# A nanobody against cytidine deaminase: recognition across a helix and a strand

A tyrosine on a β-strand of cytidine deaminase offers a binder both an aromatic ring and a hydroxyl. Beside it lie a helix with exposed isoleucines and loops rich in charged residues. The binder here is a nanobody, numbered sequentially along its chain rather than by an antibody scheme.

Target: MAIDLIRSAIEASQNAYVPYSHFPIGAAVKAKDGQIYQGCNIENASFGLTNCGERTAIFKAISEGQRDLEEIAIYGETQEPISPCGACRQVMAEFFEPTAQVTLAAKDGRTAKMTVGDLLPYSFLDLK

Starting nanobody: QVQLVESGGGLVRPGGSLRLSCAASGSISDFGAMGWYRQAPGKQRELVARIYYYGVALYADSVKGRFTISRDNAKNAVYLQMNSLKPEDTAVYYCNAYDRYSAGAEYWGQGTQVTVSS

All structures and rankings are computed, not measured: each effect reflects how a predictive model rates the interface.

The nanobody's CDR2 lies against the target's Y75 and the helix carrying I3, I6, I10 and Q14. CDR1 and CDR3 meet the target's turn at K107–G109. Each variant is compared with the template, the best design so far, and edits always name nanobody residues.

## R100K and A103K

In CDR3, R100 and A103 only graze the target's R110. With lysine at both positions, the variant ranks about the same, and the template is kept. The lysines are just as loosely engaged, which may explain why extra positive charge near an arginine costs so little.

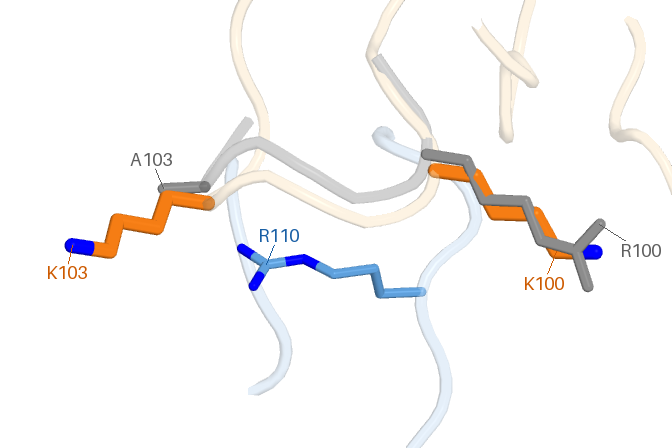
R100K and A103K near target R110, with old side chains gray, new ones orange and target residues blue. In every panel, a dashed line is a polar contact in that particular model; the text counts only contacts that most of the models share.

## Y52W and Y53L

Y52 of CDR2 nestles among the target's I10, Y75, K107 and G109 and hydrogen-bonds to Y75. Its neighbor Y53 brushes target M1, G109 and T111. This variant ranks far worse, and the model cannot place it reliably. Tryptophan may be too bulky for so enclosed a position, though the leucine could contribute.

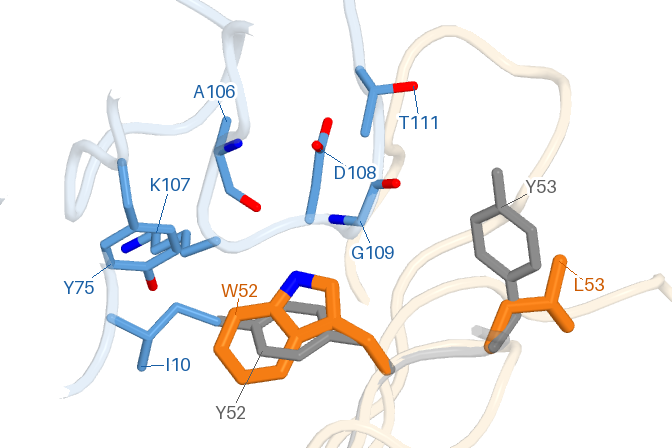
Y52W and Y53L, overlaid on the template's pose, near target I10, Y75, K107 and G109.

## Y59H and A103P

Y59 of CDR2 makes a backbone hydrogen bond to target Q14, while A103 is at the fringe of target R110. The pair ranks better and becomes the template. H59 keeps the backbone bond, and P103 now rests against R110. Proline may stiffen CDR3 and supply a small nonpolar surface, but neither edit is tested alone.

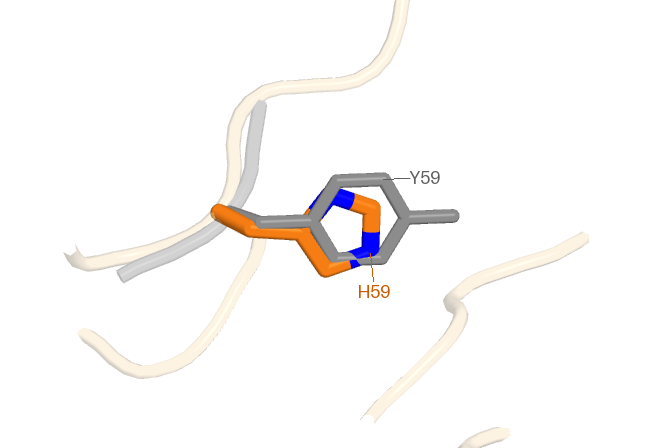
Y59H, with no target residue close enough to draw.

## H59Y and A105G

H59 holds the backbone bond to target Q14, and the nanobody's A105, in CDR3, has no steady target contact. The variant ranks far worse, with no dependable binding geometry. Lost contacts do not explain this. Since tyrosine served at 59 in the starting design, suspicion falls on glycine loosening CDR3.

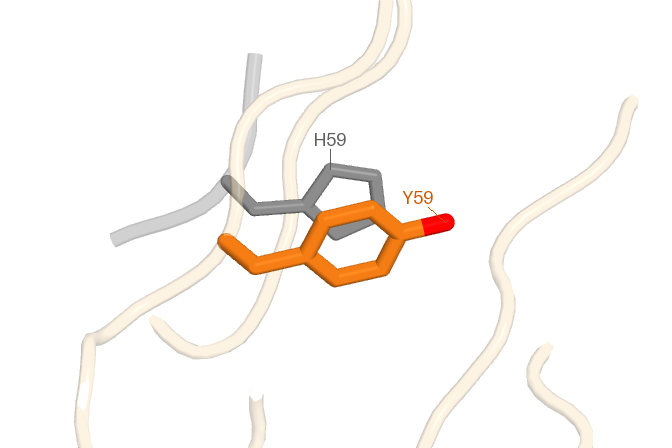
H59Y, with no target residue near enough to be shown.

## R50F and Y54S

R50 of CDR2 forms a salt bridge with target E77, hydrogen-bonds to Y75 and leans on K107. Y54 covers target I3, I6 and G109. Replacing both gives a far worse rank and an uncertain placement. Phenylalanine cannot pair with a carboxylate and serine is too small to cover the isoleucines, so either could be responsible.

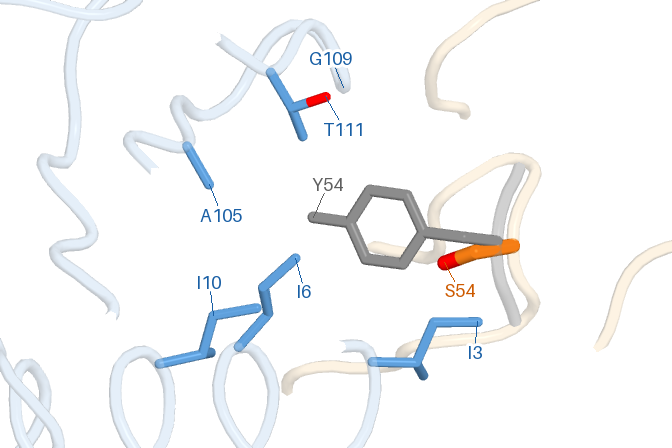
Y54S, overlaid on the template's pose, with target I3, I6, I10 and G109.

## A33K and Y54S

A33 of CDR1 sits against target D108, and Y54 lies over the helix isoleucines. The result ranks far worse and has no well-defined pose. Lysine might complement the aspartate, but it probably lacks room where a methyl group fits. The loss of the ring at 54 may also suffice.

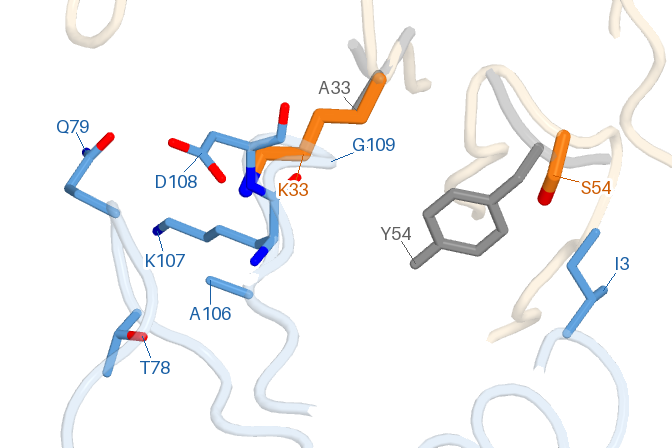
A33K and Y54S, overlaid on the template's pose, with target I3, K107, D108 and G109.

## G32S and A33S

G32 skims the target's D108 and G109, next to the contact between A33 and D108. Small as the edits are, the variant ranks far worse, and its position on the target is unresolved. The added hydroxyls may disturb the close approach of CDR1 to the turn.

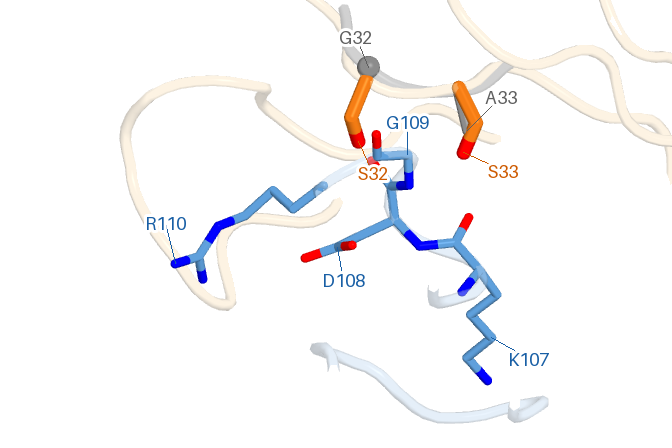
G32S and A33S, overlaid on the template's pose, beside target K107 through R110.

## A33K and Y98M

A33 and the CDR3 residue Y98 both touch target D108, and Y98 also lies along K107. This combination ranks far worse, without a trustworthy pose. Crowding by lysine is again plausible, and flexible methionine may be a poor substitute for a flat ring.

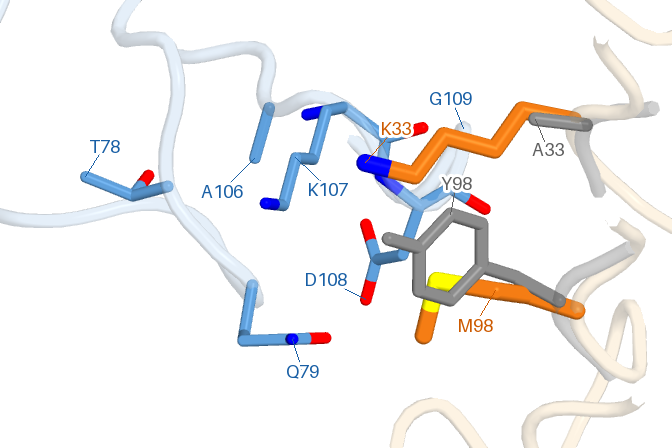
A33K and Y98M, overlaid on the template's pose, near target Q79, K107 and D108.

## Y52R and R100E

Y52 fills the space between the target's I10, Y75 and turn, whereas R100 hardly reaches target R110. The variant ranks far worse, and no convincing complex emerges. Glutamate might suit R110, but arginine at 52 would put positive charge beside an isoleucine and a lysine, the likelier problem.

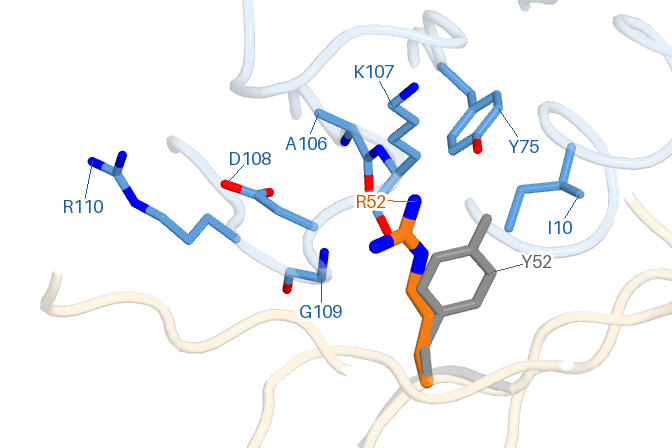
Y52R, overlaid on the template's pose, among target I10, Y75, K107 and G109.

## L58D and Y98N

L58 of CDR2 contacts target I10 and Q14, and Y98 flanks target K107 and D108. With short polar residues at both, the rank is far worse and the docking uncertain. Each edit removes nonpolar surface, and a carboxylate next to I10 would probably be costly to desolvate.

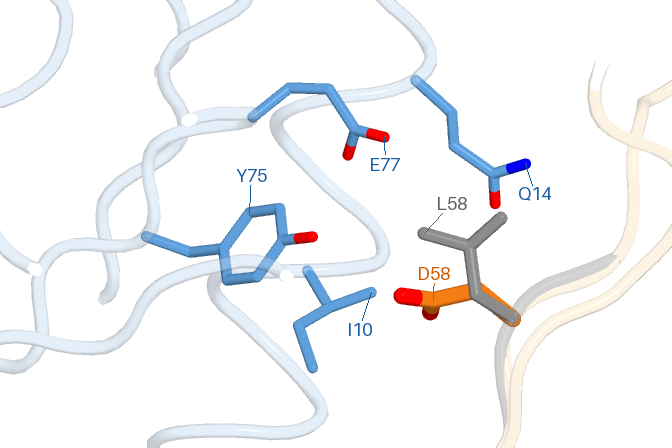
L58D, overlaid on the template's pose, with target I10, Q14, Y75 and E77.

## G32S and H59Y

G32 lightly touches target D108 and G109, and H59 bonds through its backbone to target Q14. The ranking is essentially unchanged, so the template stays.

Y59 keeps that bond. S32 hydrogen-bonds to the backbone of target D108 and meets G109, while Y52 gains a bond to the backbone of target K107. In exchange, A33 loses its packing with D108, Y54 with G109 and Y98 with K107, so gains and losses seem to cancel. That both edits are tolerated here points to A33S and A105G as the harmful partners earlier.

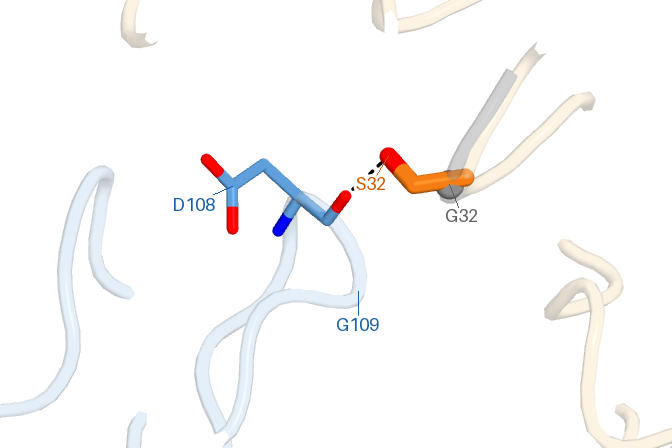
G32S beside target D108 and G109.

## R50D and Y98Q

R50 engages target E77, Y75 and K107, and Y98 lies against target K107 and D108. The variant ranks far worse, and the model settles on no reliable arrangement. Aspartate would turn the salt bridge with E77 into a repulsion, although losing the ring at 98 may matter too.

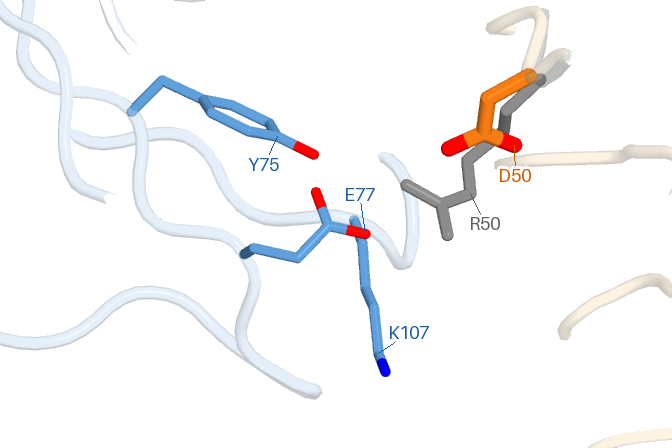
R50D, overlaid on the template's pose, with target Y75, E77 and K107.

## G32R and P103R

G32 lies at the edge of the target's turn, and P103 rests against target R110. The arginines rank far worse and leave the pose in doubt. A long side chain may not fit at 32, and proline's contact is lost. Repulsion at 103 is a weaker explanation, since lysine was tolerated there.

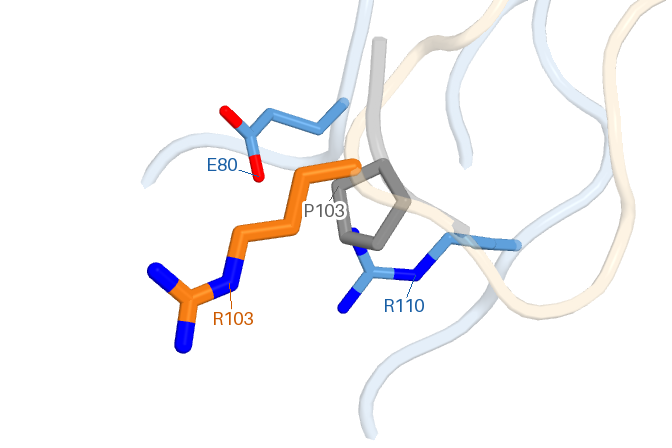
P103R, overlaid on the template's pose, near target E80 and R110.

## A33D and Y52R

A33 abuts target D108, and Y52 sits between target I10 and K107. Charging both positions yields a far worse rank and no credible placement. Each new residue would face a like charge, aspartate near D108 and arginine near K107, and their effects cannot be separated.

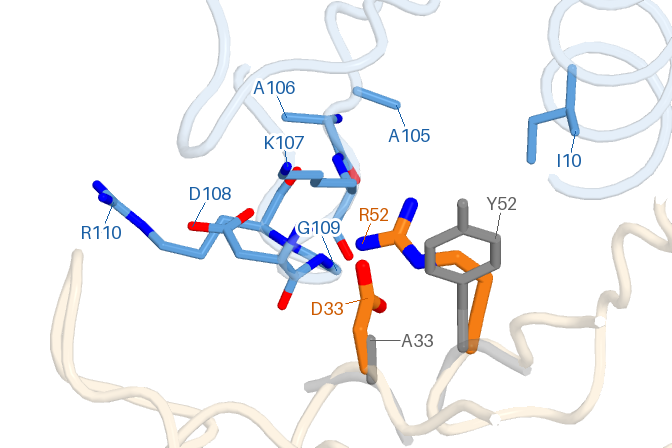
A33D and Y52R, overlaid on the template's pose, with target I10, K107 and D108.

## Y52F and R100L

Y52 combines ring contacts with a hydrogen bond to target Y75, while R100 is marginal to target R110. This variant ranks better and is the new template.

F52 keeps the contacts with target I10, Y75, K107 and G109 without the hydrogen bond, so the hydroxyl appears dispensable. L100 only brushes target G109 and R110. A less polar ring or less positive charge near R110 could account for the gain.

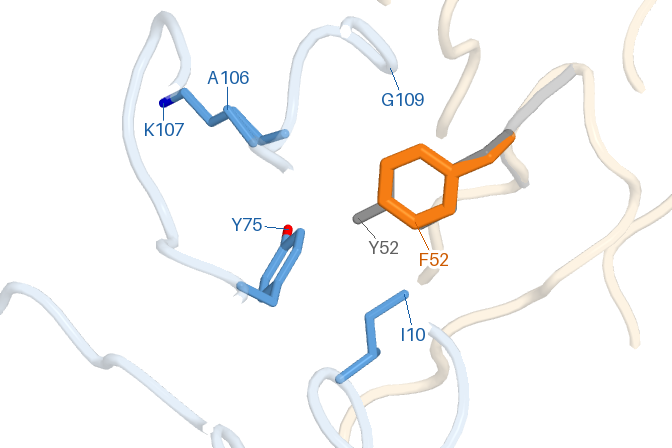
Y52F among target I10, Y75, A106, K107 and G109.

## Y54H and L100I

Y54 covers target M1, I3, I6 and G109, and L100 lies lightly by target G109 and R110. The variant ranks far worse, with no secure pose. Histidine, smaller and more polar, probably suits this nonpolar patch poorly, though β-branched isoleucine might also alter CDR3.

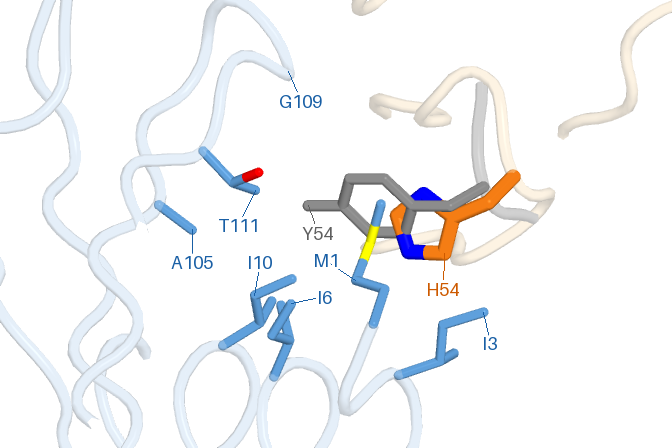
Y54H, overlaid on the template's pose, with target M1, I3, I6 and G109.

## F52V and Y54W

F52 sits between the target's helix and turn, and Y54 covers target M1, I3, I6 and G109. Although both stay hydrophobic, the variant ranks far worse and cannot be docked with confidence. Shape seems to matter: valine may leave a gap, and tryptophan may overfill its place.

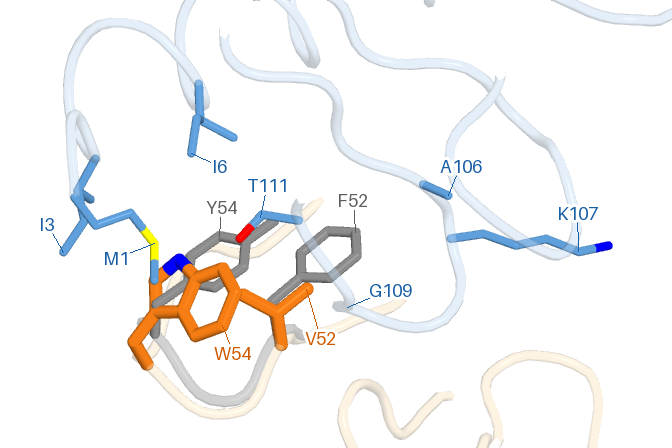
F52V and Y54W, overlaid on the template's pose, with target M1, I3, I6, K107 and G109.

## What the target wants from a binder

The best design carries Y52F, Y59H, R100L and A103P. It ranks far better than the start, and its interface is predicted with moderate confidence.

Final nanobody: QVQLVESGGGLVRPGGSLRLSCAASGSISDFGAMGWYRQAPGKQRELVARIFYYGVALHADSVKGRFTISRDNAKNAVYLQMNSLKPEDTAVYYCNAYDLYSPGAEYWGQGTQVTVSS

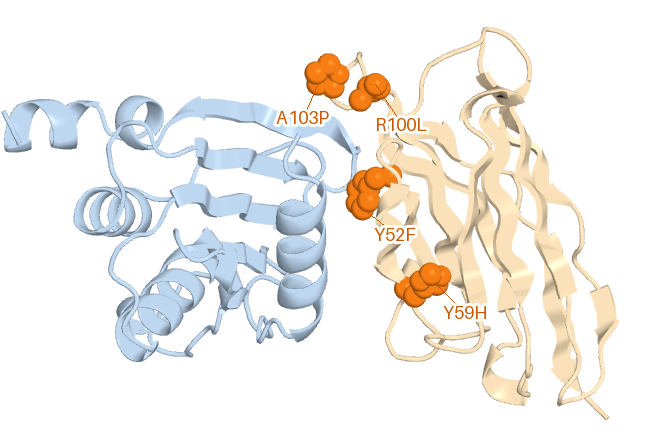
The final complex, target pale blue and nanobody pale orange, with side chains that differ from the start as orange spheres.

The predictions favor an interface centered on CDR2. They favor a six-membered aromatic ring at 52 between target I10, Y75 and the turn, and tyrosine at 54 over target M1, I3 and I6. Nonpolar V56 and L58 continue along the target helix, while R50 supplies the positive partner for target E77.

At the target's turn, the preferred arrangement is a small alanine at 33, which also makes a backbone hydrogen bond with D108, and tyrosine at 98 against K107 and D108. Around the rim, the nanobody's K64 and the backbone at 59 bond to target Q14, and its E106 bonds to target Q79. Positions 100 and 103 accept more variety, with leucine and proline in the top design.

The predictions argue against charge or a large size change at 52, against polar or charged replacements at 33, and against giving up R50, Y54, L58 or Y98. Glycine at the nanobody's 105 is also suspect. Because every variant pairs two edits, these preferences for individual positions remain inferences.